A minibinder against an XRE-family transcriptional regulator

The surface this binder covers is a patch of helices and loops where exposed aromatic rings sit among lysines and arginines. It belongs to an Armatimonas transcriptional regulator with an XRE-family helix-turn-helix domain, and the sequence used may be only one domain of the protein.

Target: MPRGAPRLRTEQDQQNLVGPTVKATRKQLALTQDALCARLATATSGRWSPTIFDIYRIESQRRIVSDMELLALAIALECDLYDLLGTTKEATTLPG

Starting binder, 64 residues: MKIEELLSKFSERQRELAWRFIQELARERGVSSSDEEFIEEIYDEITDLIRDYEEDERARAAKQ

Here is the predicted structure of the unmutated complex.
């Protein structure tokens, strides 16, 4: 018997779209996971203080990323939101 | 599998981190870390997380 719809997943059953780009961009900036955590805490004025566990889960697409967390990631990684999502404003289908 | 068996597959250096990740996952799912089905279910995820940590440490060390 069906229950309410499950949360949306990629075709590969992953929980977010941004993980690989987060990892690649962090490495391009030569940041450790700890350094990214520090940037995220700064970007959110301490309202989100993620741990390296959170970063590894996001990067491996095993954790949902909220819209506020997504924005914080874009700020901390100094990248455009559409680049992080792997799509464009013109897209008509989900990239994942 | 028991948590001790899973932890034995990691080096001594890795076990503290693996333990922390296991406890985080158990808390997130509302289960006990002594639940053997849970441990079996997360084995691949813990292995992947530890591998990603080690890859990042090698990159940091090489940045010198």

The binder meets the target with its second and third helices. Every structure and change in binding described here comes from computational prediction, with nothing measured at the bench. Each candidate carries mutations in the binder and is compared with the template, the best design up to that point.

Are F21L, E45D and D52S together expected to improve, impair or maintain binding? They likely impair it. In the template, binder Phe21 on helix 2 rests against target Phe53 and Tyr56. On helix 3, Glu45 forms a salt bridge with target Arg57 and touches Arg62, while Asp52 pairs with target Lys23 and leans on Tyr56. All three side chains shrink, and the candidate has no reliable placement, so no single mutation can be blamed.

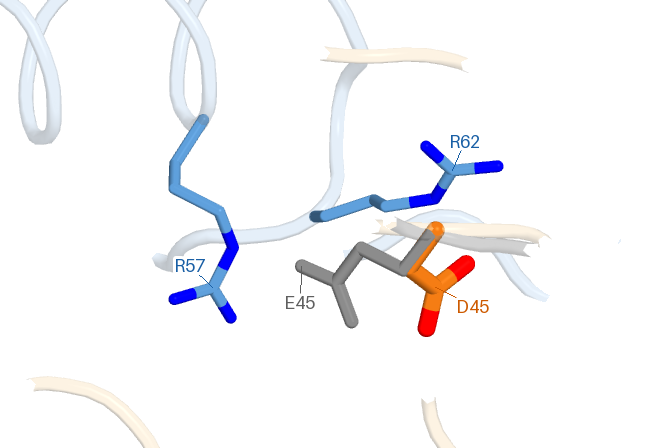
E45D on the template's pose near target Arg57 and Arg62, with the old side chain gray, the new one orange and target residues blue. Here and below, any dashes link polar atoms that lie close in one sampled model; the text goes by what most predictions agree on, which may be fewer bonds.

After F21E, is the binder predicted to hold the target more or less avidly? Less avidly, it seems. A charged carboxylate replaces the ring that lies against target Phe53 and Tyr56, and the model cannot settle on a complex. Burying a charge against those rings is probably costly.

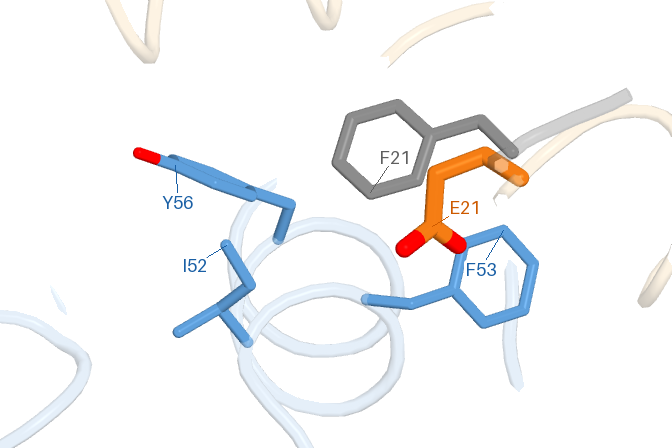
F21E on the template's pose, with target Ile52, Phe53 and Tyr56.

How does predicted affinity respond to E24D, E28A and K63A? It falls. On helix 2, Glu24 touches target Phe53 and Glu28 pairs with target Arg57. Near the end of helix 3, Lys63 lies against target Ala30 and hydrogen-bonds to its backbone. Shorter side chains could weaken any of these contacts, but the docking becomes uncertain and their effects cannot be separated.

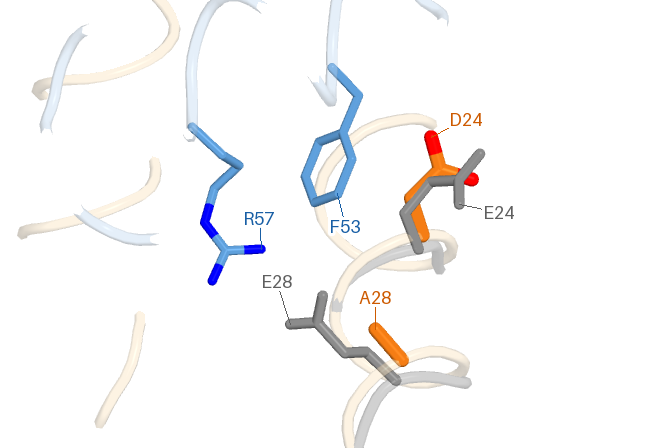
E24D and E28A on the template's pose, with target Phe53 and Arg57.

Should D56G improve, impair or maintain binding in the model? It likely impairs it. Binder Asp56, on helix 3, makes a salt bridge with target Arg26 and a hydrogen bond to the backbone of target Gln33. Glycine has no side chain for either job and tends to loosen helices. No dependable pose emerges.

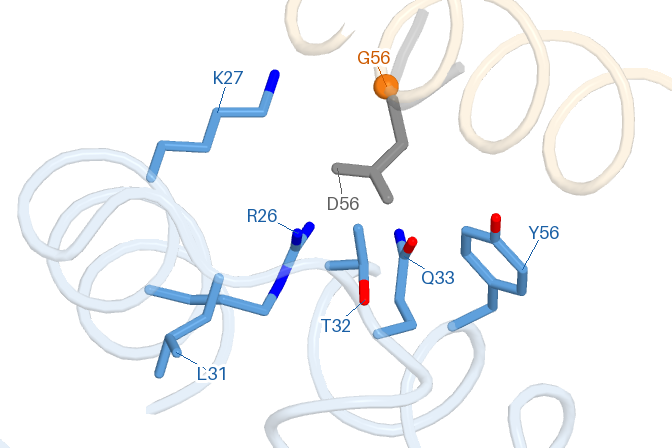
D56G on the template's pose, with target residues including Arg26 and Gln33.

With E28F, is binding expected to be more or less avid? Less avid, it appears. Phenylalanine cannot reproduce the salt bridge from binder Glu28 to target Arg57. A ring can in principle stack on arginine, but no convincing arrangement is found here, which suggests that the charge is useful.

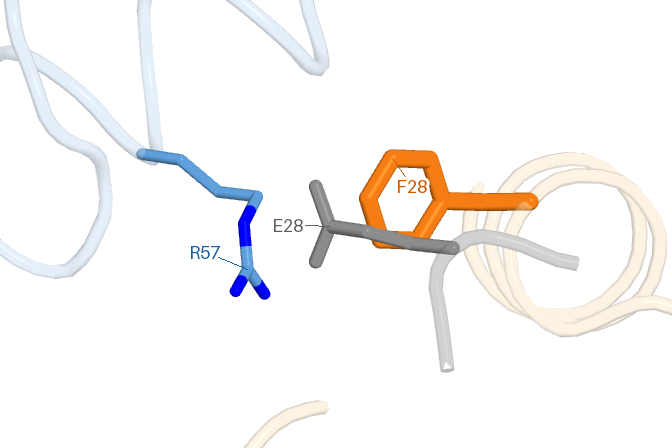
E28F beside target Arg57.

What does K63M do to predicted affinity? It holds steady. Methionine keeps the contact with target Ala30 while giving up lysine's hydrogen bond to that residue's backbone. The bond therefore seems dispensable, and Lys63 stays in the template.

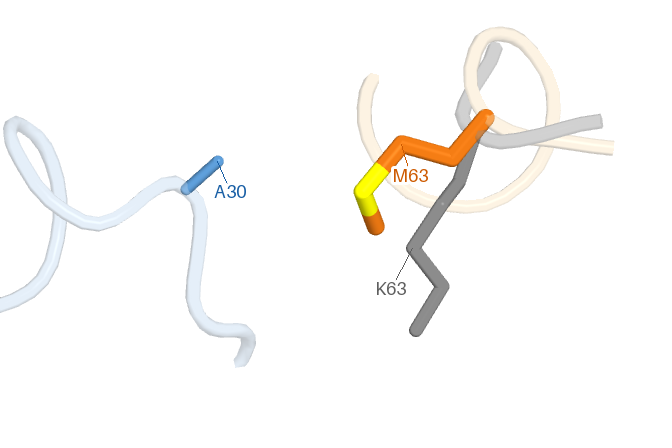
K63M near target Ala30, with the template laid onto the new pose.

Are L25D, D48Q and Y53W likely to improve, impair or maintain binding? They are predicted to maintain it. Leu25 on helix 2 only grazes target Phe53 and Arg57, whereas aspartate forms a salt bridge with Arg57. On helix 3, Asp48 merely brushes target Arg62, whereas glutamine rests on target Tyr56. Binder Tyr53, also on helix 3, touches target Ile52, but tryptophan finds no lasting partner. Gains and losses may cancel, and none of the mutations is kept.

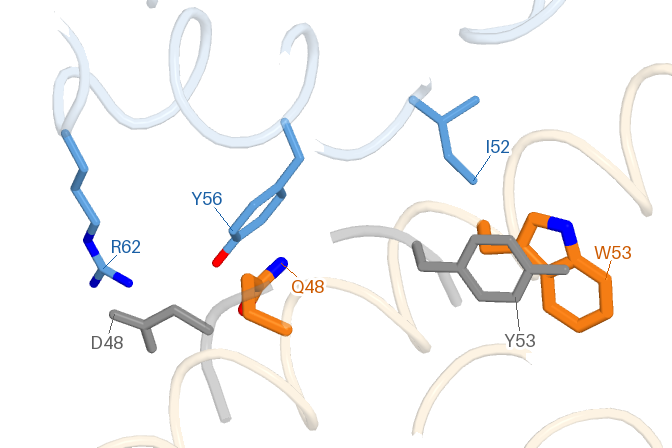
D48Q and Y53W with target Ile52, Tyr56 and Arg62.

Following Y53N, does the modelled binder grip more or less avidly? Apparently neither; binding looks unchanged. The small, polar asparagine replaces the ring that touches target Ile52, hinting that this packing contributes little. The candidate's position is uncertain, however, so contacts cannot confirm that reading.

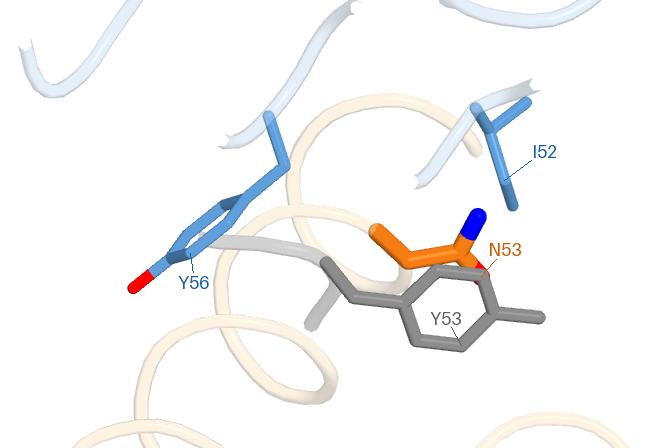
Y53N with target Ile52 and Tyr56.

What change in predicted affinity results from E24V, E45V and K63A? Predicted affinity drops. The mutations replace binder side chains that reach target Phe53, Arg57 and Arg62, and Ala30, respectively. Two acids become valines, which are also less comfortable in helices. With no trustworthy complex to inspect, the loss belongs to the set as a whole.

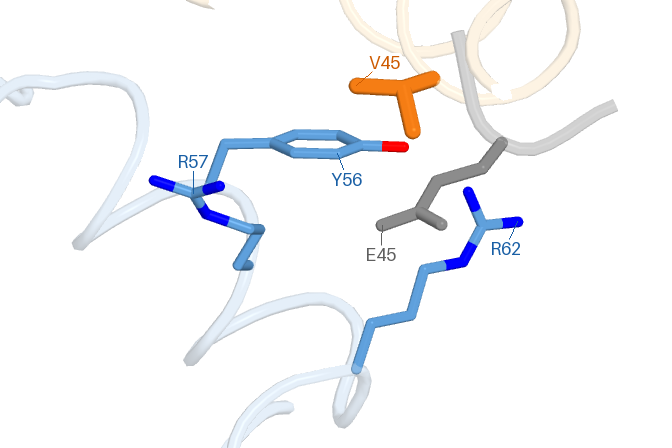
E45V with target Tyr56, Arg57 and Arg62.

Would E45D, D48W and D56Q be expected to improve, impair or maintain binding? They likely impair it. All lie on helix 3: the acid facing target Arg57 shortens, a bulky ring replaces the aspartate near target Arg62, and the partner of target Arg26 loses its charge. Any of these could contribute, and the model offers no firm placement to distinguish them.

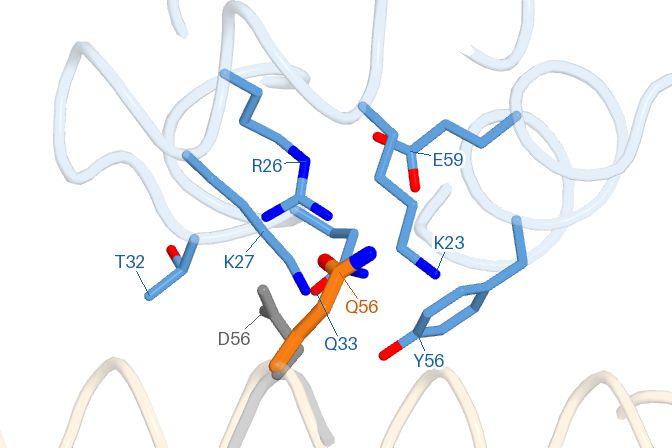
D56Q on the template's pose, with target residues including Arg26 and Gln33.

Does D56N make predicted binding more or less avid? Less avid, it seems. Asparagine is nearly the size of aspartate and can still hydrogen-bond, but it cannot form a salt bridge with target Arg26. The pose becomes unreliable, and the likeliest inference is that the negative charge matters.

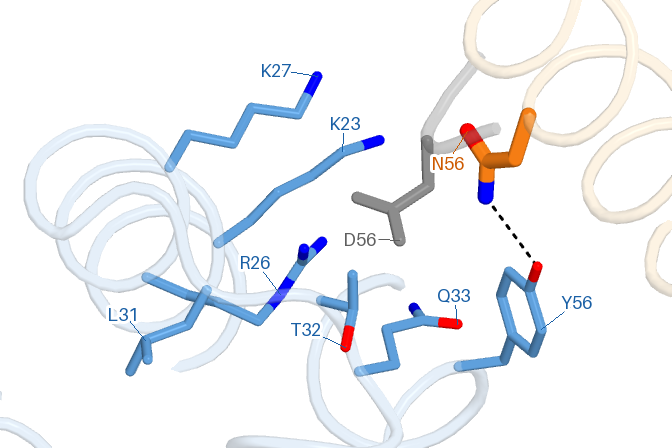
D56N among target residues including Arg26, Lys27 and Gln33.

Where does predicted affinity go with D56E? It falls. Glutamate keeps the charge but extends it by a methylene group, and again no secure pose appears. Taken with the glycine and asparagine candidates, this suggests that meeting both target Arg26 and the Gln33 backbone takes a carboxylate at just aspartate's reach.

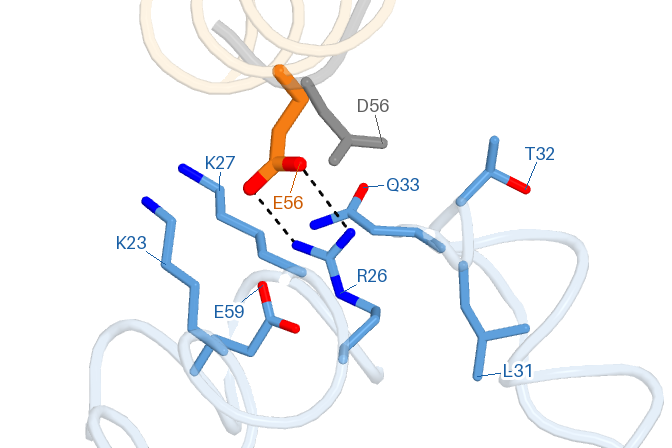
D56E among target residues including Arg26, Lys27 and Gln33.

Is D52P predicted to improve, impair or maintain binding? It likely impairs it. Binder Asp52 pairs with target Lys23 and lies against target Tyr56. Proline removes the charge and also lacks the backbone hydrogen needed within helix 3. Either defect could explain why the model fails to dock the candidate with confidence.

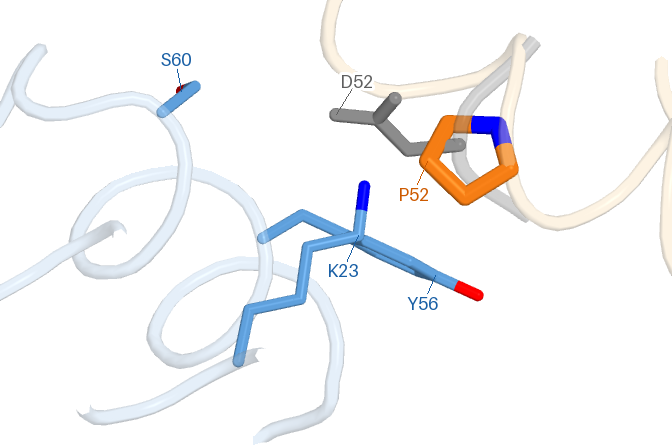
D52P on the template's pose, with target Lys23, Tyr56 and Ser60.

After E45V alone, is the binder expected to bind more or less avidly? Apparently neither. The binder shifts, and position 45 trades its contacts with target Arg57 and Arg62 for packing on target Phe53 and Tyr56. Binder Asp48 gains a hydrogen bond to Tyr56, and Asp52 gains salt bridges with target Arg26 and Lys27, while binder Arg60 leaves target Thr32. The new contacts seem to offset the lost ones, and the template is unchanged.

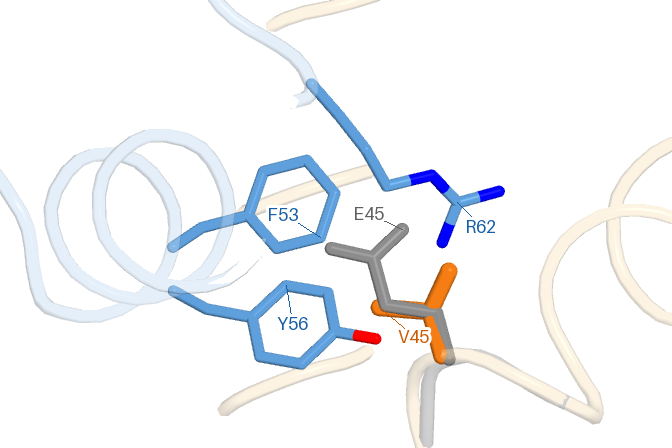
E45V with target Phe53, Tyr56 and Arg62, the template laid onto the new pose.

How does E24V alone affect predicted affinity? It stays about level. Valine replaces the glutamate that touches target Phe53, though the resulting pose is too doubtful to show whether that contact survives. Since E24V and E45V are each tolerated alone, their earlier loss with K63A may reflect the combination or K63A itself, which is not tested separately.

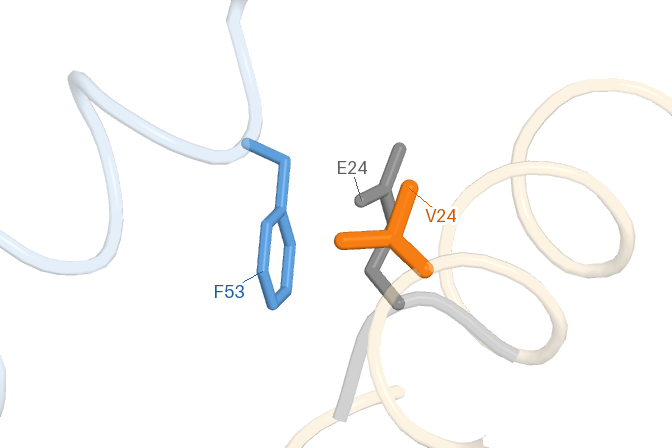
E24V beside target Phe53.

In the model, do K2S, L49M and Y53R improve, impair or maintain binding? They likely improve it. Position 2, in a loop, has no stable target contact before or after. On helix 3, Leu49 lies against target Phe53 and Tyr56, while methionine keeps only Tyr56. Binder Arg53 exchanges tyrosine's packing on target Ile52 for a salt bridge with target Asp34. That pairing is a plausible source of the gain, but no candidate isolates it. All three mutations enter the template.

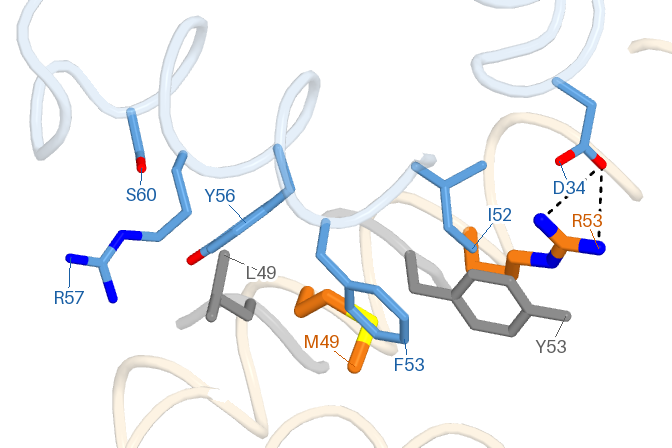
L49M and Y53R with target residues including Asp34, Ile52, Phe53 and Tyr56.

With F21M on this new template, is predicted binding more or less avid? Less avid, it appears. Binder Phe21 here spans target Phe53, Tyr56 and Arg57, but methionine reaches only Phe53. Binder Glu45 also loses its salt bridge and packing with target Arg62, along with a backbone hydrogen bond involving target Tyr56. As glutamate also fares worse at position 21, the broad, flat ring seems to matter beyond simply being nonpolar.

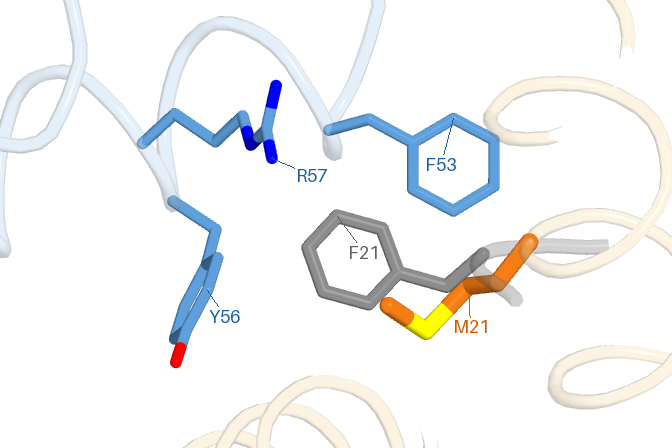
F21M with target Phe53, Tyr56 and Arg57.

What happens to predicted affinity with R20F? It rises. Both the old and new side chains, on helix 2, rest on target Phe53. A ring may suit that neighbor better, and it removes a positive charge near a basic surface. The contacts alone do not explain the gain, since binder Glu45 loses touch with target Tyr56 and binder Glu55 loses its salt bridge with target Lys27. Phe20 joins the template.

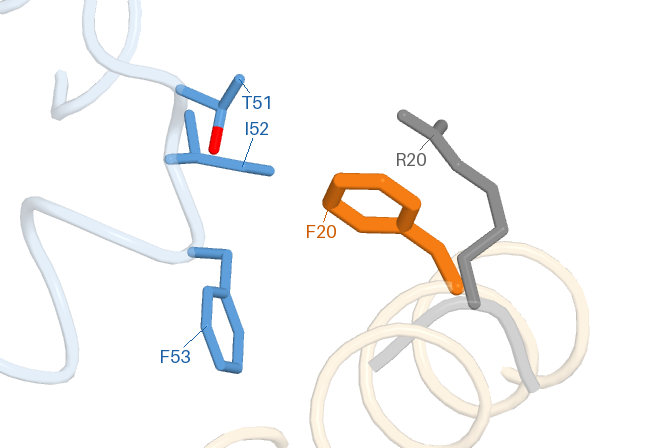
R20F with target Thr51, Ile52 and Phe53.

Is A59D expected to improve, impair or maintain binding? It likely improves it. Ala59 on helix 3 has no consistent partner, but aspartate lies against target Lys27 and forms a salt bridge with it. Binder Asp56 gives up its own pairing with Lys27, and binder Lys63 gains a hydrogen bond to the Lys27 backbone. Giving this lysine a dedicated acid apparently outweighs a new close approach between binder Asp52 and the like-charged target Glu59. The mutation is kept.

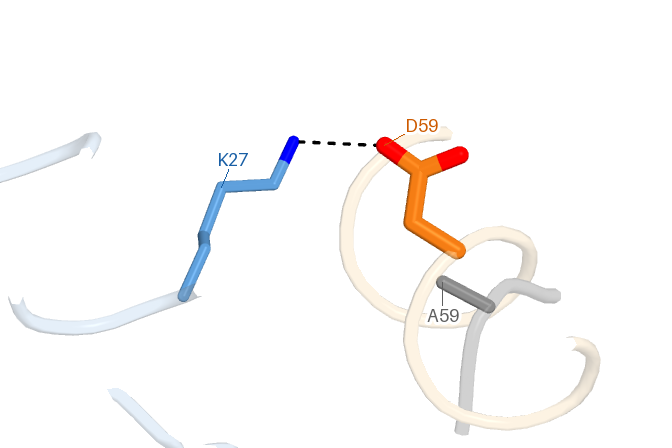
A59D beside target Lys27.

The best design overall carries K2S, R20F, L49M, Y53R and A59D. It is predicted to bind far better than the starting design, and its interface is modelled with confidence.

Final binder: MSIEELLSKFSERQRELAWFFIQELARERGVSSSDEEFIEEIYDEITDMIRDREEDERDRAAKQ

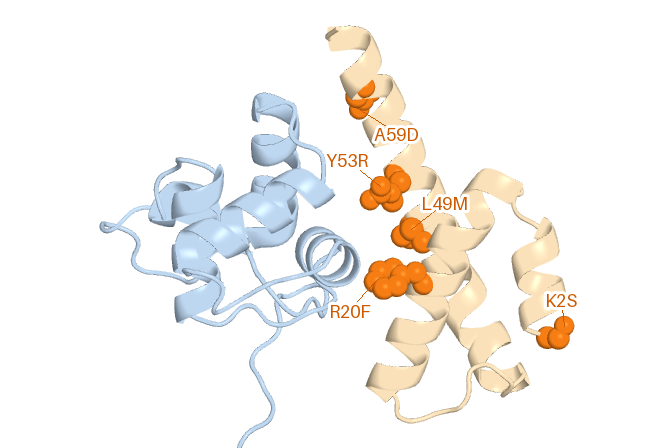
The final complex, with the target pale blue, the binder pale orange and side chains that differ from the start as orange spheres.

On the target's aromatic patch, the predictions favor rings. Binder Phe21 covers target Ile52, Phe53 and Tyr56, and Phe20 adds packing on Phe53, alongside Glu24 and Leu25. Binder Met49 rests on target Tyr56. Binder Arg53 ends up hydrogen-bonded to target Gln33 instead of paired with Asp34, and both Met49 and Arg53 are supported only as part of a group.

Around that patch, the predictions favor acids facing the target's basic side chains: binder Glu28 and Glu45 at Arg57, Asp52 at Lys23, Asp56 at Arg26 and Asp59 at Lys27. Position 56 appears to need aspartate specifically, while positions 24, 45 and 63 each tolerate a nonpolar replacement on its own. The changes to avoid, by these predictions, are losing the ring at 21, swapping the acid at 28 for a ring, putting proline at 52, and altering the charge or length of the side chain at 56.